Researcher: The surface our binder covers is a largely helical face of a bacterial hemerythrin-like domain-containing protein, together with its N-terminal tail. The binder is an 81-residue minibinder.

Target sequence: MLRDPSLIPLSHQHHNGLALCVLTQRALQGAASVETIAQQARRIVDRYEIELTNHFALEEELLFPAAAAAGLEGLVAELTADHRRLEESVEALRSQPSREGIESFTALLRGHIRREESELFEEVQRRLPREVLDGLGRTFEQRAVKVCL

Starting binder sequence: SEEEEEELAREKFKEFVKDTKNGNYPFFSHFDEIAKNKVGFKLLTDHFTEQAKNSPEGSKEFVDALVFLQELKEFAKKYYQ

Here is the predicted structure of the unmutated complex.
Amino acid sequence: MLRDPSLIPLSHQHHNGLALCVLTQRALQGAASVETIAQQARRIVDRYEIELTNHFALEEELLFPAAAAAGLEGLVAELTADHRRLEESVEALRSQPSREGIESFTALLRGHIRREESELFEEVQRRLPREVLDGLGRTFEQRAVKVCL
Amino acid sequence: SEEEEEELAREKFKEFVKDTKNGNYPFFSHFDEIAKNKVGFKLLTDHFTEQAKNSPEGSKEFVDALVFLQELKEFAKKYYQ
Repeated sequence: MLRDPSLIPLSHQHHNGLALCVLTQRALQGAASVETIAQQARRIVDRYEIELTNHFALEEELLFPAAAAAGLEGLVAELTADHRRLEESVEALRSQPSREGIESFTALLRGHIRREESELFEEVQRRLPREVLDGLGRTFEQRAVKVCL
Repeated sequence: SEEEEEELAREKFKEFVKDTKNGNYPFFSHFDEIAKNKVGFKLLTDHFTEQAKNSPEGSKEFVDALVFLQELKEFAKKYYQ
């Protein structure tokens, strides 16, 4: 199934999130210094504040309510819980950088993104009326933050 | 047949590469369908391995290749083992 144009802005943000995960993990390969760990924790926190807060807001305010109304309330609840866990993970990294915290964050973010792409977005494209998708897409196009890598 | 499935995987792979170059996003639905066939999995792996080798470190193309190679690694853990 091709990604519906209405959801492409959010999928771009997902790709940037996966890039964050792989680049962070690459930087920590082998023995990482305290300074490198601190740098990667700051990268995560900065990317969270610039892009992920915007991404979560668009989903929780717009996409998730539409998906729940279409019968996906159980999946939406689990994905919303992931957002809370990711936020907690970022706050922990802000106050106390650690390799373990970075690895936990990246594993959670990757798994969360794959669920949204493979389960939620697939079902949303199948279930939501064309006019609802188009309306969401116009808002996502206007409001989704784009981050250059 | 096995030959028909392989031919379909090659066709989907070509479309996937074209779409990613044009900025279209047939992202994980087509990616997973290609990767489920062992010829498709090898095509994706070879393609992004070559892209990483031929791209300047830190470039968009290099990072994209790393993303897809990591997704292939995770796919293999789940689907092939």

Modeller: That face has a hydrophobic strip, L18, A19, V22 and L23, bordered by H15, R26, R110, R114 and E117. The binder meets it mainly with helices 2 and 4 and the loop before helix 2. Every structure and every effect on binding here is computed rather than measured.

Researcher: The first variant is L66I/E71P, both in binder helix 4. L66 rests on target V22 and R26, and E71 forms salt bridges with target R110 and R114. Does this improve or worsen binding?

Modeller: It worsens predicted binding greatly. I66 keeps only target V22, and P71 hardly reaches R114. Proline removes the charge and tends to disrupt helices, so it is the likelier culprit, though the edits aren't separated. The starting design remains the incumbent, our best so far.

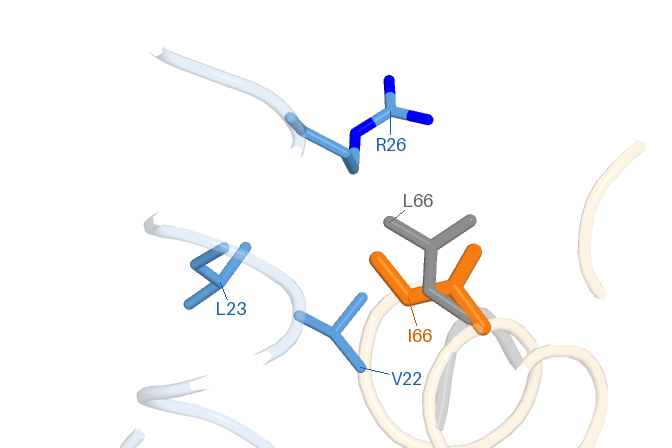
L66I beside target V22, L23 and R26, with the old side chain gray, the new one orange and target residues blue. Throughout, dashed lines are the polar contacts of just the one model drawn; the text counts only contacts that most of the models share.

Researcher: Quick check on F68Y, where the helix 4 phenylalanine lies against target H15: gain, loss or wash?

Modeller: A predicted wash, so the incumbent stays. Y68 has no consistent target contact, which suggests that the ring's contact with the histidine matters little.

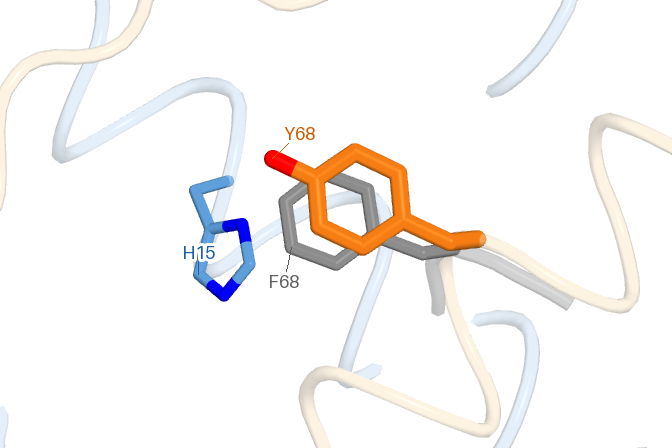
F68Y next to target H15.

Researcher: Next is F27Y/H30Q/Q70E. Binder loop residue F27 grazes target H15 and L18, H30 in helix 2 touches target L2, and Q70 in helix 4 touches target V22. What happens to the bound state?

Modeller: It is essentially unaltered in the model, and nothing is kept. Y27 contacts target S11, H15 and E117 and hydrogen-bonds to H15, while Q30 and E70 keep their partners. Binder P26 loses target L2. Extra contacts need not add up to a gain.

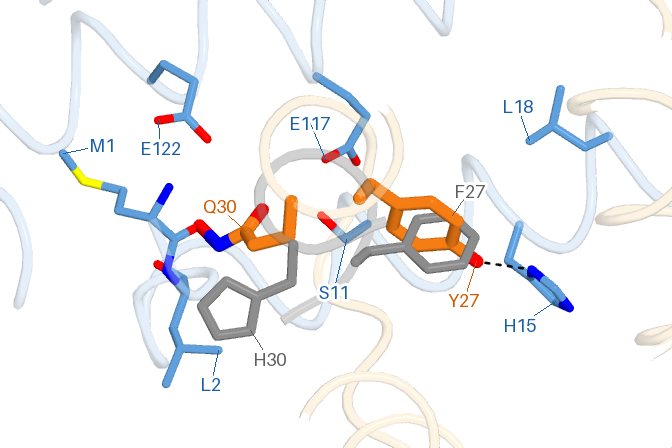
F27Y and H30Q among target M1, L2, S11, H15, L18, E117 and E122.

Researcher: Take T20V/H30Y/F68Y. Binder T20, in helix 1, has no regular target contact, while H30 touches target L2 and F68 target H15. Is binding better or worse?

Modeller: Better, by prediction, and all three edits enter the incumbent. The contacts don't explain it: V20 stays off the target, Y30 only brushes target M1, Y68 only brushes H15, and binder Y25 loses H15. Since F68Y alone looks neutral, the gain probably involves the other edits.

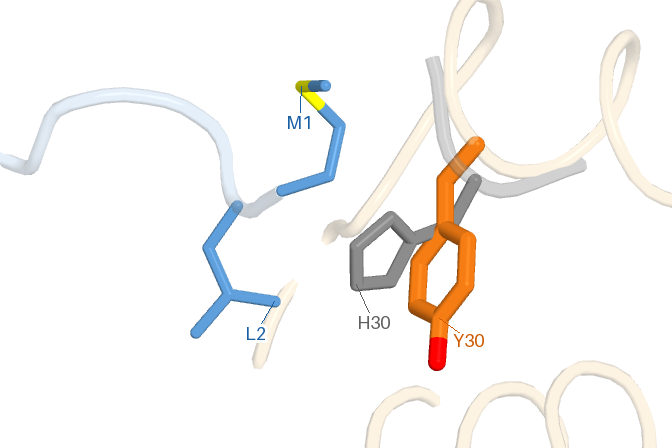
H30Y near target M1 and L2.

Researcher: Now Y25L/P26E/E71A. In the binder loop, Y25 sits on target H12 and P26 on target L2, while E71 pairs with target R110 and R114. Gain, loss or wash?

Modeller: A large predicted loss, so it is dropped. The pose shifts: L25 lands on target H15 and L18, E26 pairs with R110, and A71 barely reaches L23 and R26. Binder F28 loses target E117, and binder E74 loses target R110. No single edit can be blamed, but both variants lacking E71 fare badly, suggesting that its salt bridges help position the binder.

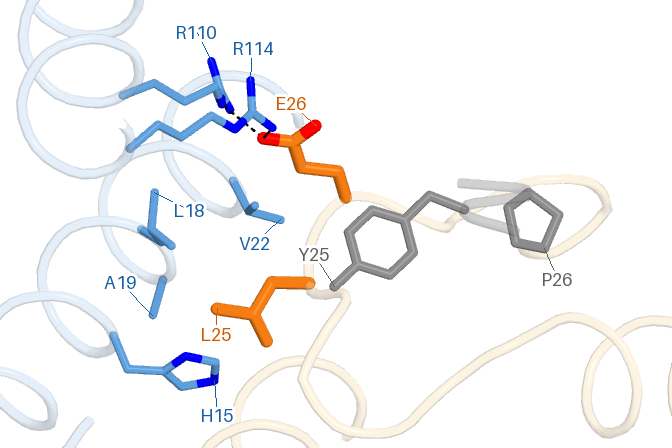
Y25L and P26E, with the old binder laid onto the new pose, near target H15, L18, A19, V22, R110 and R114.

Researcher: E57Y replaces a binder loop glutamate that forms a salt bridge with target R26. How does the bound state respond?

Modeller: It is predicted to be destabilised, and the incumbent stands. Y57 scarcely touches the arginine. Binder Y25 regains target H15, and binder P26 loses target L2. The likely cost is the charge pair, which a neutral ring cannot supply.

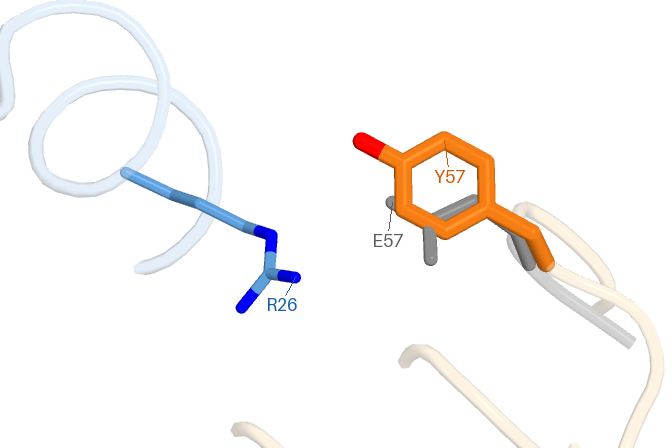
E57Y beside target R26.

Researcher: G23Q/F27G changes the loop before binder helix 2. G23 has no lasting target contact, and F27 now leans on target H15. Does binding improve or worsen?

Modeller: It improves in the prediction, and both edits are carried forward. Q23 reaches target I8, while G27 makes no steady contact. Binder Y30 gains a backbone hydrogen bond with target M1, D32 bonds to target S118, and Q70 meets target V22, although P26 and L66 lose target L2 and V22 respectively. Moving the glycine may let the loop settle differently, but neither edit can be credited alone.

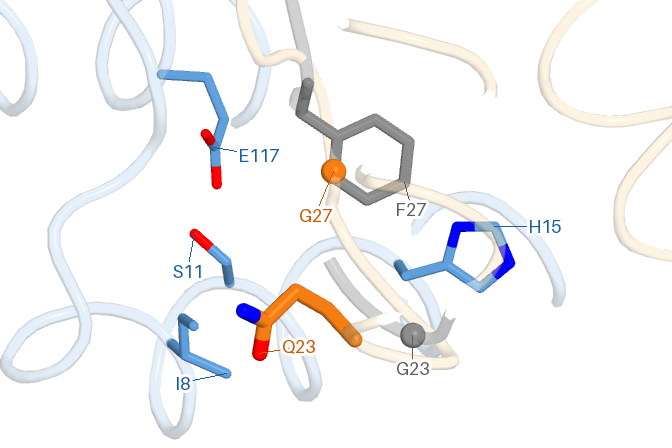
F27G and G23Q with target I8, S11, H15 and E117.

Researcher: What about F28N? This phenylalanine in binder helix 2 nestles against target L18, R114 and E117. Gain, loss or wash?

Modeller: A predicted loss, so it isn't kept. N28 retains only target E117. Binder S29 gains a hydrogen bond to target E122, but contacts with target L2 and I8 go. A small polar amide probably cannot cover the leucine and the nonpolar stretch of the arginine side chain.

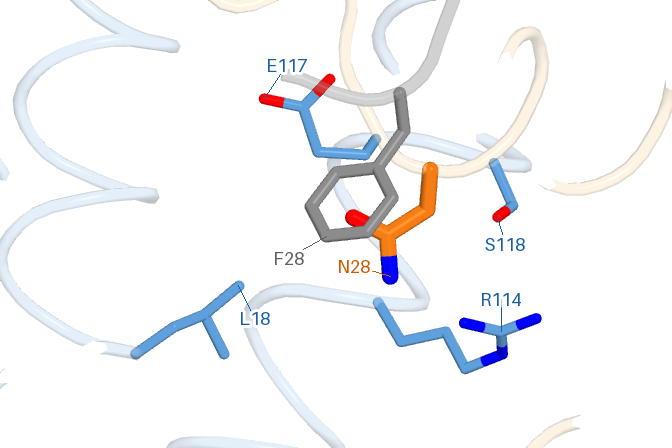
F28N amid target L18, R114, E117 and S118.

Researcher: In Y25T/V67M, binder Y25 starts on target H12 and H15, and V67 in helix 4 on target H15, L18 and A19. What is the impact on the bound state?

Modeller: The model has it destabilised, leaving the incumbent in place. T25 touches target S11 instead of the histidines, and M67 loses A19. Binder L66 regains target V22, but S29 and Y30 lose contacts with the target's tail. Threonine may be too short, methionine may fit less neatly, or both.

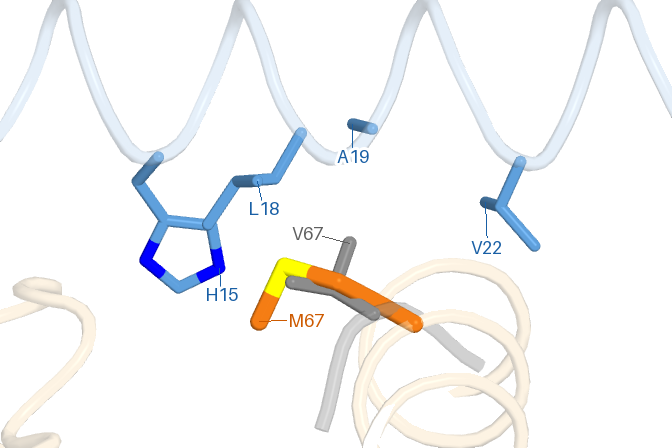
V67M against target H15, L18, A19 and V22.

Researcher: Y68S shrinks a binder residue that only skims target H15. Does that help or hurt binding?

Modeller: Neither; the prediction looks neutral, and Y68 stays. S68 makes no stable target contact. Elsewhere, binder N24 and Y25 pick up the target's tail as S29 lets go of it, and binder Q23 loses target I8. With phenylalanine, tyrosine and serine behaving alike, position 68 seems tolerant.

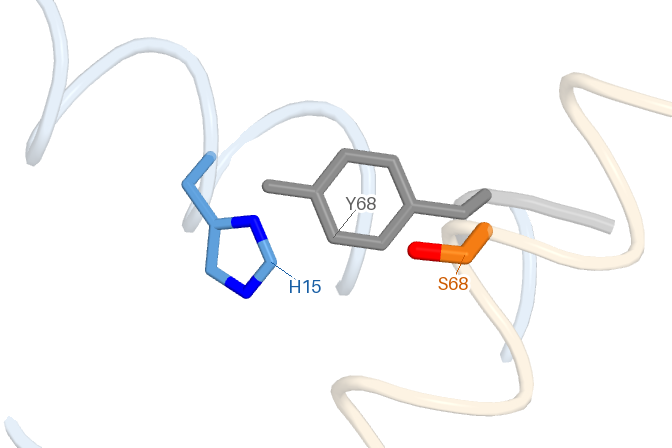
Y68S near target H15.

Researcher: F31E, in binder helix 2, replaces a ring lying against target R114. Gain, loss or wash?

Modeller: A computed loss, and we keep F31. Despite its opposite charge, E31 forms no steady contact with the arginine. Binder F28 also loses target R114, and S29 trades target L2 and R3 for E122. The ring may support local packing, and a nearby charge does not guarantee a salt bridge.

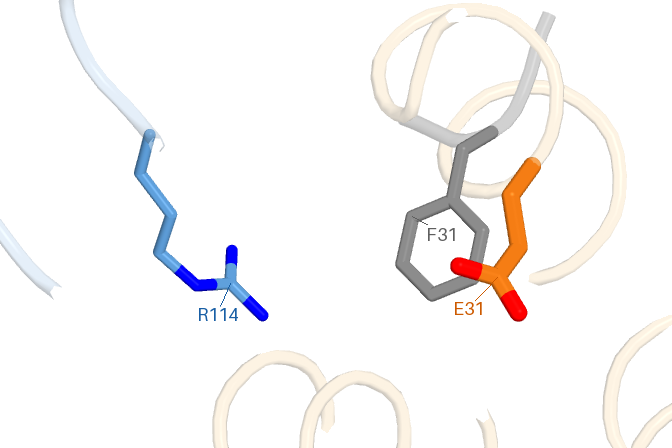
F31E beside target R114.

Researcher: F62W/V67F enlarges two residues in binder helix 4. F62 contacts target R26, and V67 covers target H15, L18 and A19. How is the bound state affected?

Modeller: It is strongly destabilised in the prediction, so both edits are discarded. W62 adds target L23, but F67 exchanges H15 and A19 for R110, and contacts with target L2 and I8 disappear. Both variants enlarging position 67 lose target A19 and fare worse. That hints at a tight fit, though each includes a second edit.

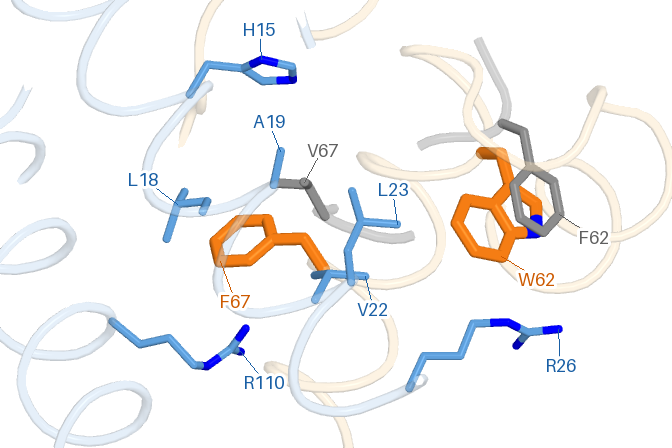
V67F and F62W with target H15, L18, A19, V22, L23, R26 and R110.

Researcher: F28L again changes the binder ring that sits on target L18, R114 and E117. Is binding improved or worsened?

Modeller: Predicted binding improves, and L28 joins the incumbent. Leucine keeps all three partners and adds a hydrogen bond from its backbone to target E117. Binder P26 and S29 bond to the backbone of target R3 and M1 respectively, and binder Q23 moves from target I8 to H12, while some contacts with target L2 go. Leucine probably preserves the nonpolar cover that asparagine lacks while letting the backbone sit more favorably.

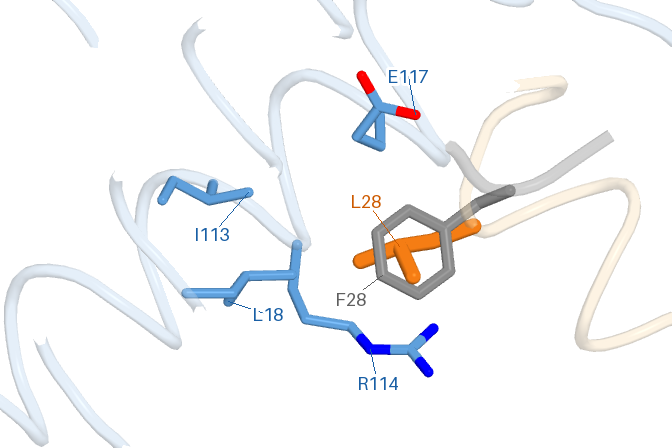
F28L among target L18, I113, R114 and E117.

Researcher: Consider D32Q/D64T. Binder D32 in helix 2 forms a salt bridge with target R114, and D64 in helix 4 hydrogen-bonds to target H15. Gain, loss or wash?

Modeller: A wash in the model, so the incumbent is unchanged. Q32 bonds to target S118 instead, and T64 keeps the bond to H15 while also resting against it. Binder E74 moves from target R110 to R114, amid other small exchanges. The new contacts may offset the lost salt bridge.

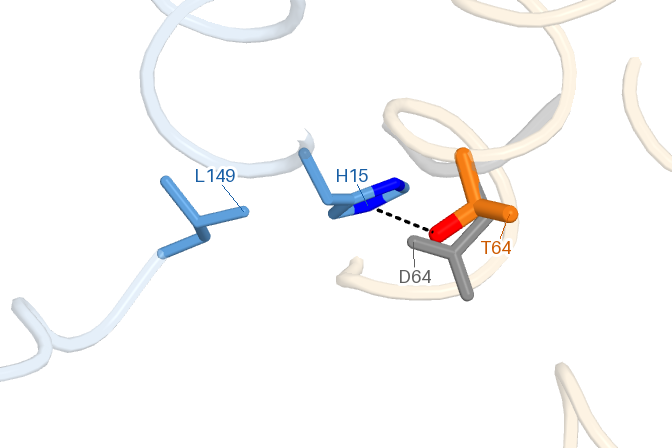
D64T with target H15 and L149.

Researcher: With Q23F/L28A, binder Q23 begins against target H12, and L28 against target L18, R114 and E117, with its backbone bond to E117. How would you characterise the effect on the bound state?

Modeller: A large predicted destabilisation, so neither edit is kept. F23 meets target L2, while A28 merely grazes target M1, R3, E117 and E122. Binder Y25 loses both target histidines, and P26 loses its bond to target R3. Alanine is plausibly too small for the site, though Q23F may share the blame.

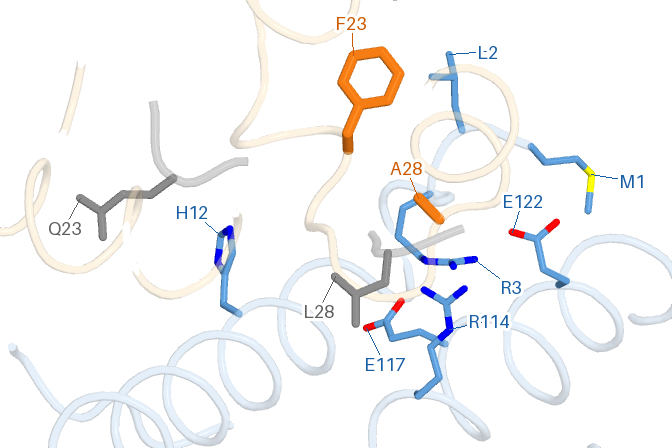
L28A and Q23F with target M1, L2, R3, H12, R114, E117 and E122.

Researcher: E15I changes a glutamate in binder helix 1 that just brushes target L2. Does binding improve or worsen?

Modeller: Neither; it is predicted to be about the same, and E15 stays. I15 does settle against target L2, but a nonpolar contact on the tail seems to add little.

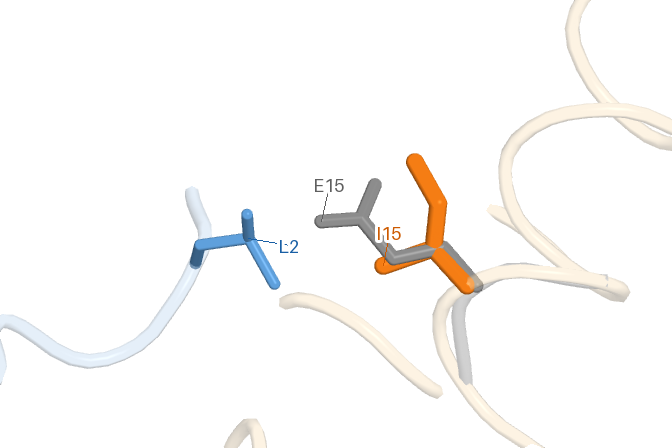
E15I next to target L2.

Researcher: Which design comes out best overall?

Modeller: The incumbent carrying T20V/G23Q/F27G/F28L/H30Y/F68Y. It is predicted to bind far better than the starting design, with a confidently modelled interface.

Final binder sequence: SEEEEEELAREKFKEFVKDVKNQNYPGLSYFDEIAKNKVGFKLLTDHFTEQAKNSPEGSKEFVDALVYLQELKEFAKKYYQ

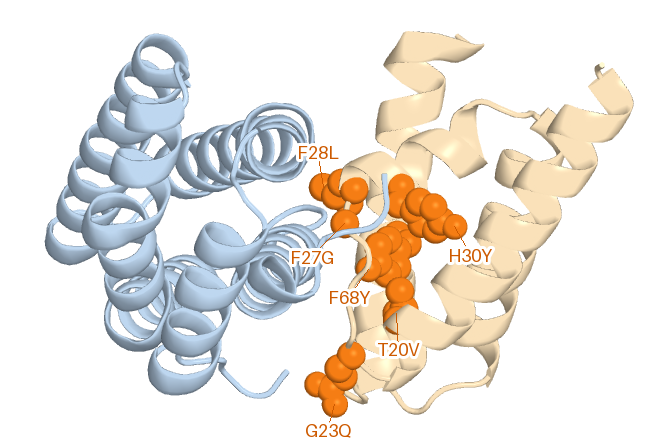
The final complex, with the target pale blue, the binder pale orange and side chains that differ from the start as orange spheres.

Researcher: So what does this target want from a binder?

Modeller: The predictions favor fitted nonpolar side chains flanked by acidic ones. The clearest preference is at binder position 28, against target L18, R114 and E117, where leucine beats phenylalanine and asparagine does worse. Binder V63 and V67 cover the hydrophobic strip, and phenylalanine is preferred to glutamate at 31. Binder E57 pairs with target R26, and E71 with target R110 and R114.

With less certainty, because the edits come in groups, they favor binder Y25 on the target's histidines and a loop with Q23 and G27. Binder positions 15 and 68 look tolerant, as do 32 and 64 when changed together to other polar residues. The predictions argue against removing the charge at 57 or 71, putting proline in helix 4, adding bulk at 67, or making 28 tiny or polar.